The target was a type II toxin-antitoxin system MqsR family toxin from Collinsella, possibly just one domain of it.

Target sequence: MNRTKLRPTYSLDEAKSLACSGKMIVNGRVRRHLMNQFGYLDIDHFLADLFDYLKPDDFRKSIALDMDGPLHDVYADVYVCRDFECEDWYVKFSIDSEGNAHLNVLSANIDGYIH

Starting nanobody (VHH), numbered sequentially along the chain: DVQLQASGGGSVQAGGSLRLSCVASQNLFIFSSMGWYRQVPGSQRERVALIAGRRIKYAGSVEGRFTISRDNAKNSIYLQMNNLKPEDSAVYYCRARYYGEYWGQGTQVTVSS

Structure prediction before any mutation:
């Protein structure tokens, strides 16, 4: 059971800046999914475009990454990016500001068709 | 940087066909998307057809009549427009997304009754 907040943990502008400047760490499952299911070859560029398109009103929730581990106070922000290249995109990310700041892209997929 | 050159517009009678071409100055795989838009004076540009990765999308008003395609060797996308109707008359624009949007110059399509 992960704690949920209805306000962002991270600045969206900072997330966009990190994505645009190539300071992303992309979860390997996300990278493989985008390549294999959607045929994107330049994943970092695609994600930079997706983050650039995100709007504050796309925010949905912030959720704790870990209940009992070392990340128990680390949150990820969830957005549903509407009408990005004719699809709605579910995006989940965190920002790690210790040392060199970077954007952790934890999820990026077409939002569920049930929604 | 990114330059797009659209061509192939013209005048046809209703029921006719045209094929639009758009040549990019870059390999097409760098783009997160490419597509065709159209605009009549006084209206907003509307999306006609889009290629994003393996996904292809059409506006409902053109689905079944228009076909977008891609030739990576020629850095080109095409729009085959069949069974044209007067309401398809517009300036057609090629568009690509690569750290923002890039637009070609328009090519006029005019369909007469």
């Amino acid at each position: 059971m992960n704690r949920t907040k209805l306000r962002p943990t991270y600045s969206l502008d900072e997330a966009k800046s990190l994505a645009c400047s190539g300071k992303m760490i992309v979860n390997g499952r996300v990278r493989r999914h985008l390549m294999n299911q959607f045929g994107y070859l330049d994943i970092d560029h695609f994600l930079a475009d997706l983050f650039d398109y995100l709007k504050p009103d796309d925010f949905r929730k912030s959720i704790a990454l870990d209940m009992d581990g070392p990340l128990h106070d680390v949150y990820a922000d969830v957005y549903v990016c509407r009408d990005f290249e004719c699809e709605d995109w579910y995006v989940k990310f965190s920002i790690d500001s210790e040392g060199n700041a970077h954007l952790n892209v934890l999820s990026a997929n077409i939002d569920g068709y049930i929604h | 940087d990114v330059q797009l050159q659209a061509s192939g517009g013209g005048s046809v009678q209703a029921g006719g066909s045209l094929r639009l071409s758009c040549v990019a100055s870059q390999n097409l795989f760098i783009f997160s998307s490419m597509g065709w838009y159209r605009q009549v004076p006084g209206s907003q540009r509307e999306r006609v057809a889009l290629i994003a990765g393996r996904r292809i999308k059409y506006a409902g008003s053109v689905e079944g009549r228009f076909t977008i395609s891609r030739d990576n060797a020629k850095n080109s996308i095409y729009l085959q427009m069949n069974n044209l109707k007067p309401e398809d008359s517009a300036v057609y624009y090629c568009r690509a997304r690569y750290y923002g949007e890039y637009w070609g110059q328009g090519t006029q399509v005019t369909v007469s009754s």

All structures and changes in binding described here were predicted by a computational model, and none was measured.

The first mutant, G53Y in the binder's CDR2, came out behind the starting design in the prediction. Glycine had only grazed target F38, G39 and Y40. Tyrosine lay against F38 and Y40, but the neighboring binder R54 lost its backbone-to-backbone hydrogen bond with F38. The added aromatic contact apparently did not pay for disturbing that pairing.

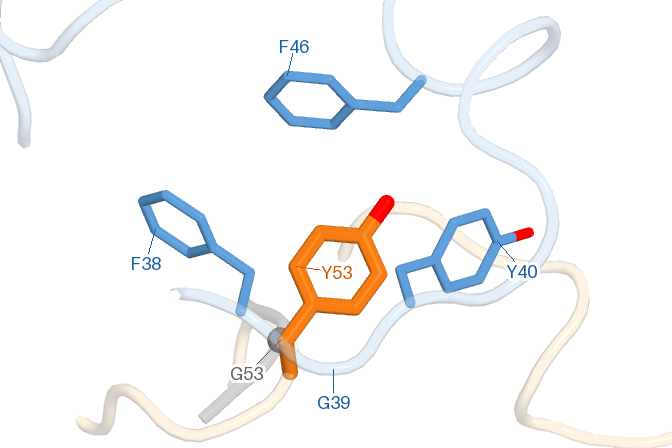
G53Y near target F38, G39, Y40 and F46, with the old side chain in gray, the new one in orange and target residues in blue. Here and below, any dashes link polar atoms that lie close in one sampled model; the text follows the consensus of the predictions, so the two can differ.

With G100W in CDR3, computed binding went down sharply. Glycine had made only faint contact with target D49, and the tryptophan mutant could not be placed reliably on the target. The loop may need glycine's flexibility or small size here.

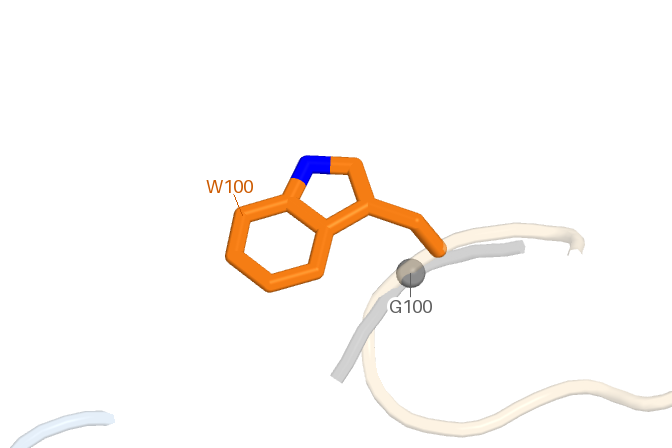
G100W, with no target residue close enough to be drawn.

F29W/I30L/Y99L came out ahead in the prediction and became the best design so far. In CDR1, W29 kept phenylalanine's contact with target L41 and also reached D42, while L30 gave up isoleucine's backbone hydrogen bond to target H45 and merely brushed D42. In CDR3, L99 sat against target H45 and A48 and held a backbone hydrogen bond to D49, as tyrosine had. Binder S32 and R97 also gained contact with target D49 and Y53, respectively. This mutant alone could not show which mutation helped.

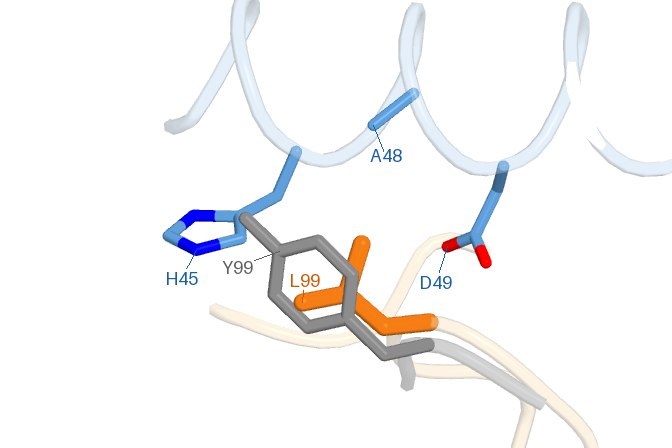
Y99L beside target H45, A48 and D49.

R54I in CDR2 left computed binding about level and was not kept. Arginine had hydrogen-bonded to the backbone of target N36 and Q37 and touched F38 and G39. Isoleucine retained only the contact with F38 and the backbone pairing to it, suggesting that the main chain mattered more here than the arginine side chain.

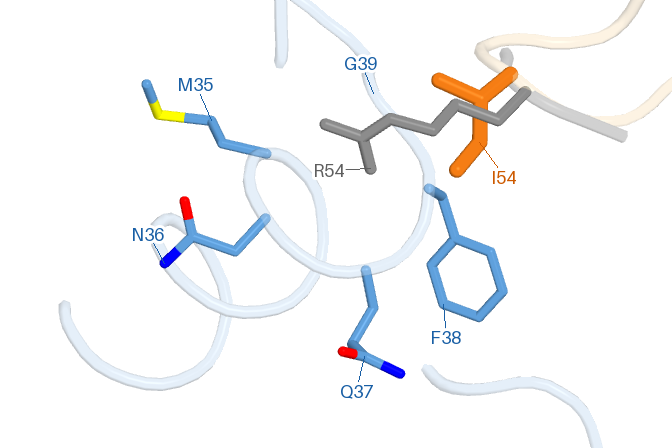
R54I beside target M35, N36, Q37, F38 and G39.

Computed binding fell steeply with R97G in CDR3. Arginine had stretched across target D49, Y53, F84 and E85, forming a salt bridge with E85, and without it no dependable complex was predicted. A long, positive side chain suits such a patch, since its stem can rest on aromatic rings while its tip pairs with a carboxylate.

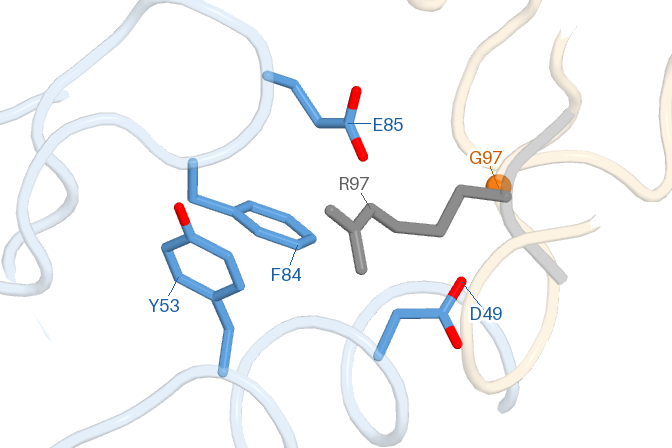
R97G with target D49, Y53, F84 and E85.

S33K in CDR1 also came out far behind in the prediction. Serine had nestled against target E85 and hydrogen-bonded to it, whereas the lysine mutant had no clear placement. Lysine's charge complements glutamate, so the likelier problem was a lack of room.

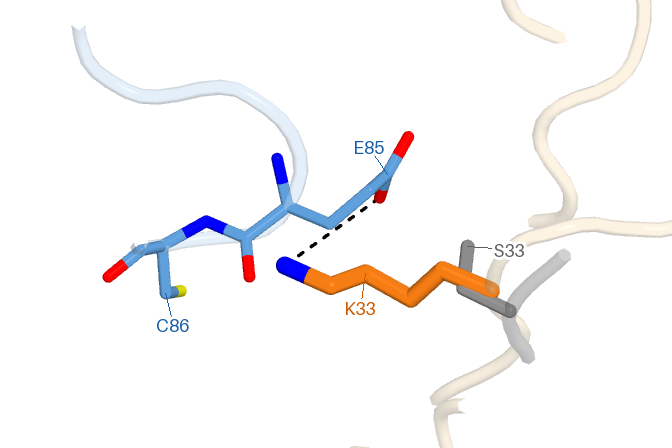
S33K near target E85 and C86.

S33Y at the same position sent computed binding down, though less severely. Tyrosine still leaned on target E85 but lacked serine's hydrogen bond. Either the missing bond or the bulky ring could have been responsible.

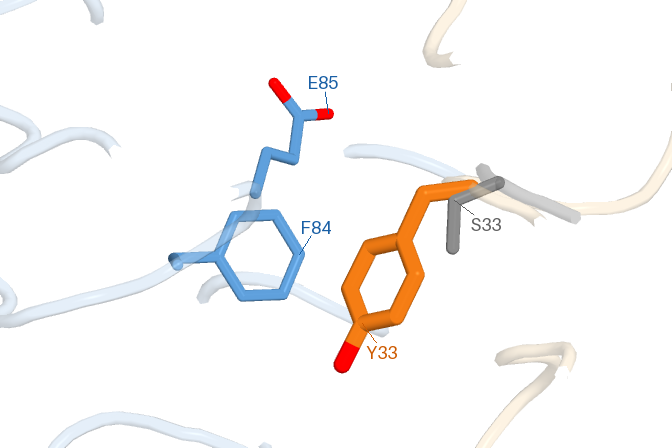
S33Y near target F84 and E85.

With S33G, computed binding went up, and this mutant became the best design so far. Glycine also gave up the hydrogen bond and hardly reached target E85, but binder S32 gained a backbone hydrogen bond to target Y40. Serine's bond was therefore dispensable, and size better explained the series: removing the side chain probably let CDR1 settle more comfortably.

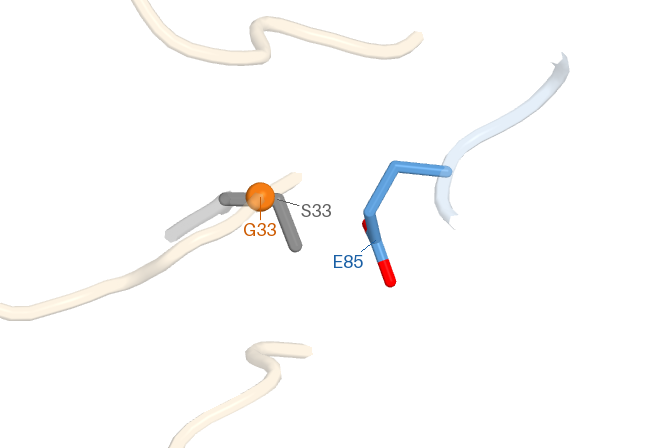
S33G next to target E85.

W29P in CDR1 fell far behind in the prediction. Tryptophan had covered target L41 and D42, while proline made no lasting contact with the target. Losing that broad nonpolar surface probably hurt, and proline's rigid backbone may also have reshaped the loop.

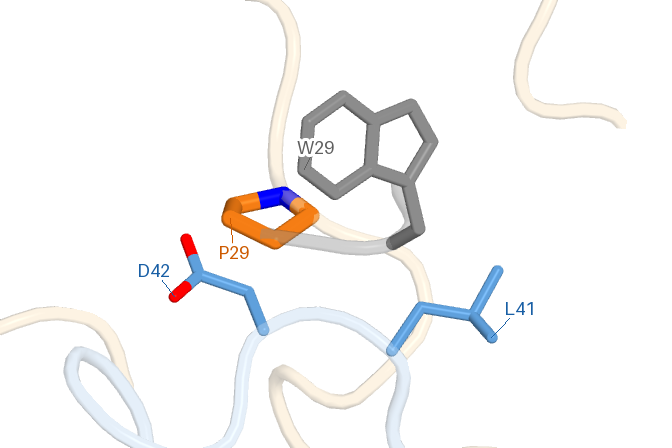
W29P with target L41 and D42.

For R95Y/R97E/L99Y, all in CDR3, computed binding went down a long way. Binder R95 and R97 had both formed salt bridges with target E85, and L99 had rested on target A48 and D49. The mutant yielded no trustworthy pose. Removing the positive charges and adding a negative one opposite an acidic surface was a plausible cause, although the individual effects could not be separated.

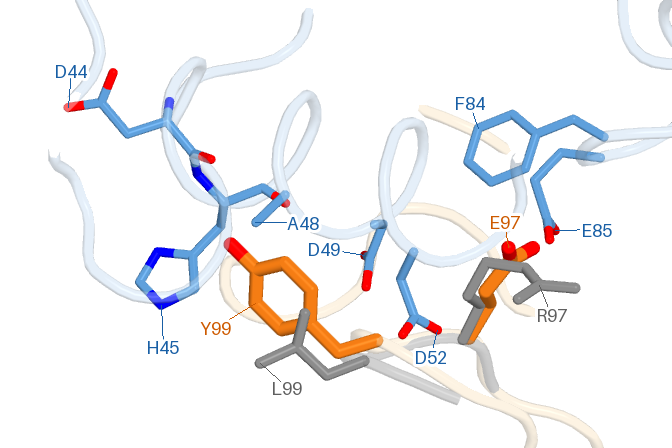
L99Y and R97E, laid onto the earlier design's pose, with target D44, H45, A48, D49, D52, F84 and E85.

Y98F in CDR3 made little difference to computed binding, so tyrosine stayed. Phenylalanine lost the hydrogen bond to target H45 but kept the ring against it, suggesting that the hydroxyl contributed little. Elsewhere, binder R97 switched its salt bridge from target E85 to D52, and binder K57 gained a hydrogen bond to the backbone of target C86.

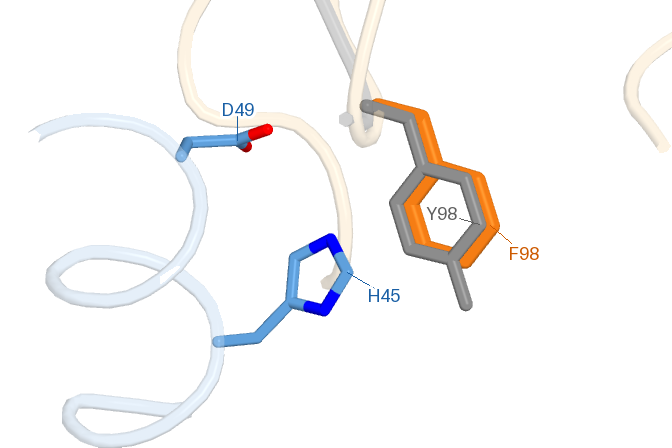
Y98F beside target H45 and D49.

L30I, which restored the original CDR1 residue, came out ahead in the prediction and became the best design so far. Leucine had only skimmed target D42 and H45, whereas isoleucine, which branches closer to the backbone, fitted against H45. CDR3 shifted too: R97 traded its salt bridge with target E85 for bridges with D49 and D52, Y98 met D49 but lost its hydrogen bond to H45, and L99 left A48. The gain may have reflected both the local fit and this rearrangement. It also suggested that the earlier F29W/I30L/Y99L mutant had advanced despite I30L.

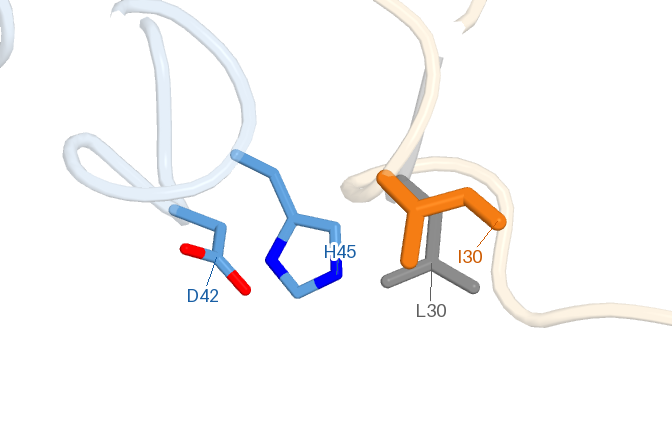
L30I near target D42 and H45.

Computed binding went down with another reversion, L99Y. Like leucine, tyrosine touched target D52 and hydrogen-bonded to D49 through its backbone, and it also reached target C20. However, binder I30 exchanged its snug fit against H45 for a backbone hydrogen bond, R97 moved a salt bridge from D49 back to E85, and R54 lost its bond to Q37 while gaining contact with F38. The larger ring seemed to shift the interface unfavorably, which supported keeping leucine.

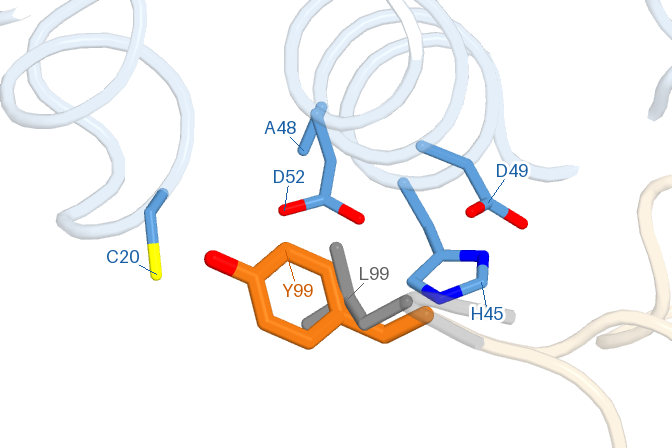
L99Y with target C20, H45, A48, D49 and D52.

G33D/R54L/R55K, spanning CDR1 and CDR2, came out well behind in the prediction. D33 put a negative charge beside target E85, and binder S32 gained a hydrogen bond to E85 but lost its hold on target Y40 and F84. L54 kept the backbone pairing with target F38 but not arginine's bonds to N36 and Q37. K55 preserved the salt bridge to target E87 while losing the contact with I110 and the hydrogen bond to E85's backbone. Repulsion and crowding at position 33 were likely contributors, but no mutation was isolated.

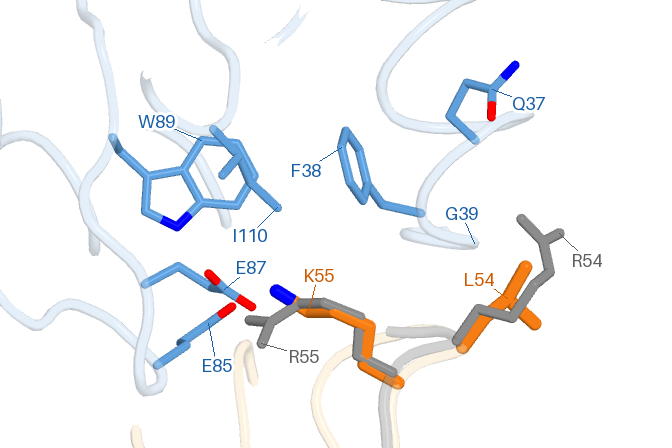
R54L and R55K with target Q37, F38, G39, E85, E87, W89 and I110.

A large drop in computed binding followed K57V/R97Y/L99H. In CDR2, V57 still touched target C86 but lost lysine's hydrogen bond to that residue's backbone and its salt bridge to target E87. In CDR3, Y97 covered the same residues as arginine without the salt bridges to target D49 and D52. H99 added a hydrogen bond to D49 and touched A48 in place of D52. Although the blame could not be divided, the result suggested that covering this surface was no substitute for matching its charge.

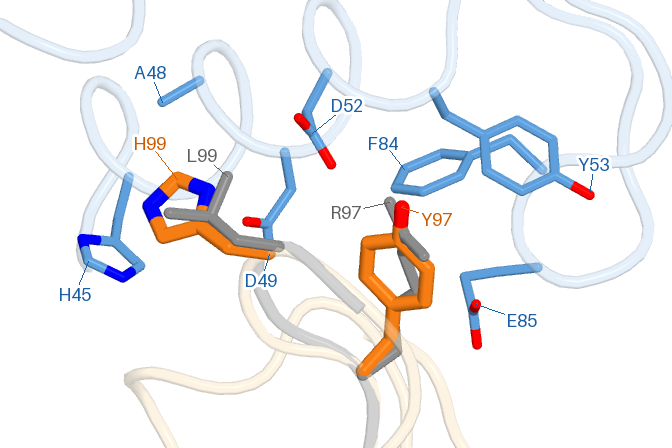
R97Y and L99H with target H45, A48, D49, D52, Y53, F84 and E85.

G33L/R95K/L99P landed far behind in the prediction, and the model could not settle on a complex. Leucine added bulk beside target E85, lysine replaced the arginine that bridged to E85, and proline removed the backbone NH that probably supplied position 99's hydrogen bond to target D49. Any of these could have contributed.

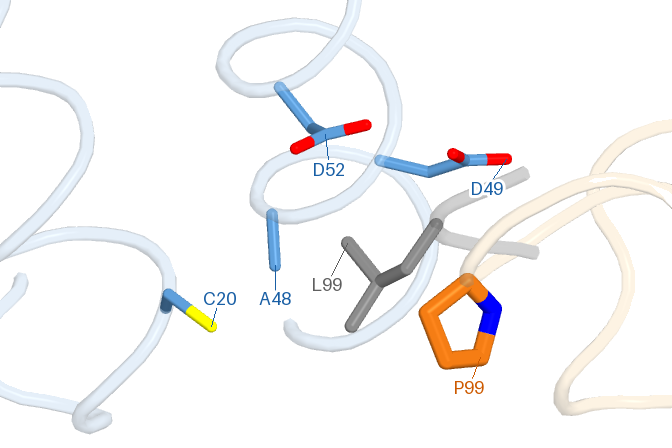
L99P, laid onto the earlier design's pose, with target C20, A48, D49 and D52.

With Y98N in CDR3, computed binding stayed about the same, and the mutation was not adopted. Tyrosine had lain against target H45 and D49, which asparagine scarcely reached. Together with Y98F, this suggested that the side chain added little despite its place in the interface.

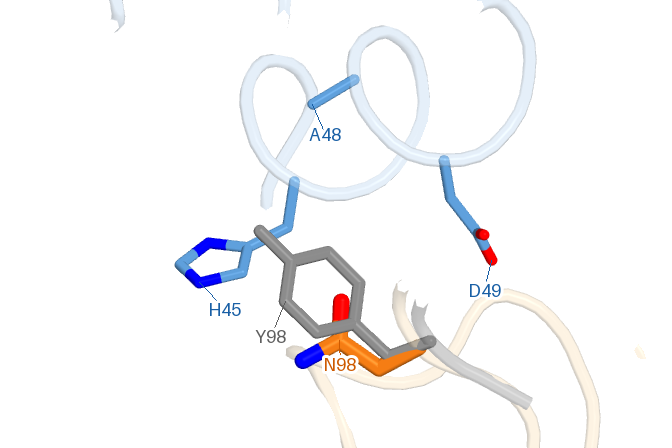
Y98N near target H45, A48 and D49.

The best design overall carried F29W, S33G and Y99L, and came out far ahead of the start in the prediction, with a confidently modelled interface.

Final sequence: DVQLQASGGGSVQAGGSLRLSCVASQNLWIFSGMGWYRQVPGSQRERVALIAGRRIKYAGSVEGRFTISRDNAKNSIYLQMNNLKPEDSAVYYCRARYLGEYWGQGTQVTVSS

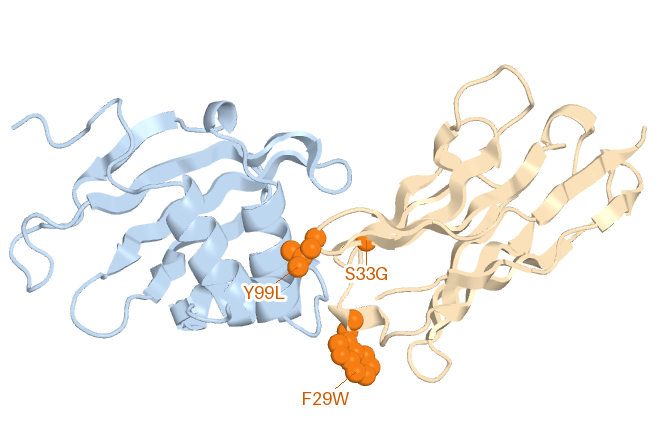
The final complex, with the target in pale blue, the binder in pale orange and side chains that differ from the start as orange spheres.

Above all, the predictions favored positive side chains facing this acidic target. Binder R97 had the clearest support, lying across target Y53 and F84 and pairing with D49 and D52 on the helix. Binder R95 paired with target E85, and R55 and K57 with E87, although these three were only ever changed alongside other mutations.

Around those charges, the predictions favored a large aromatic residue at binder position 29 against target L41, isoleucine at 30 against H45, and leucine over tyrosine at 99, with its backbone free to bond to D49. Glycine was preferred at 33, 53 and 100. Positions 54 and 98 tolerated the single substitutions tried, with the backbone at 54 staying paired to target F38. The changes to avoid were added bulk at the glycines, proline at 29, removal of R97 and, on the less direct evidence of combined mutations, acidic residues facing the target's carboxylates.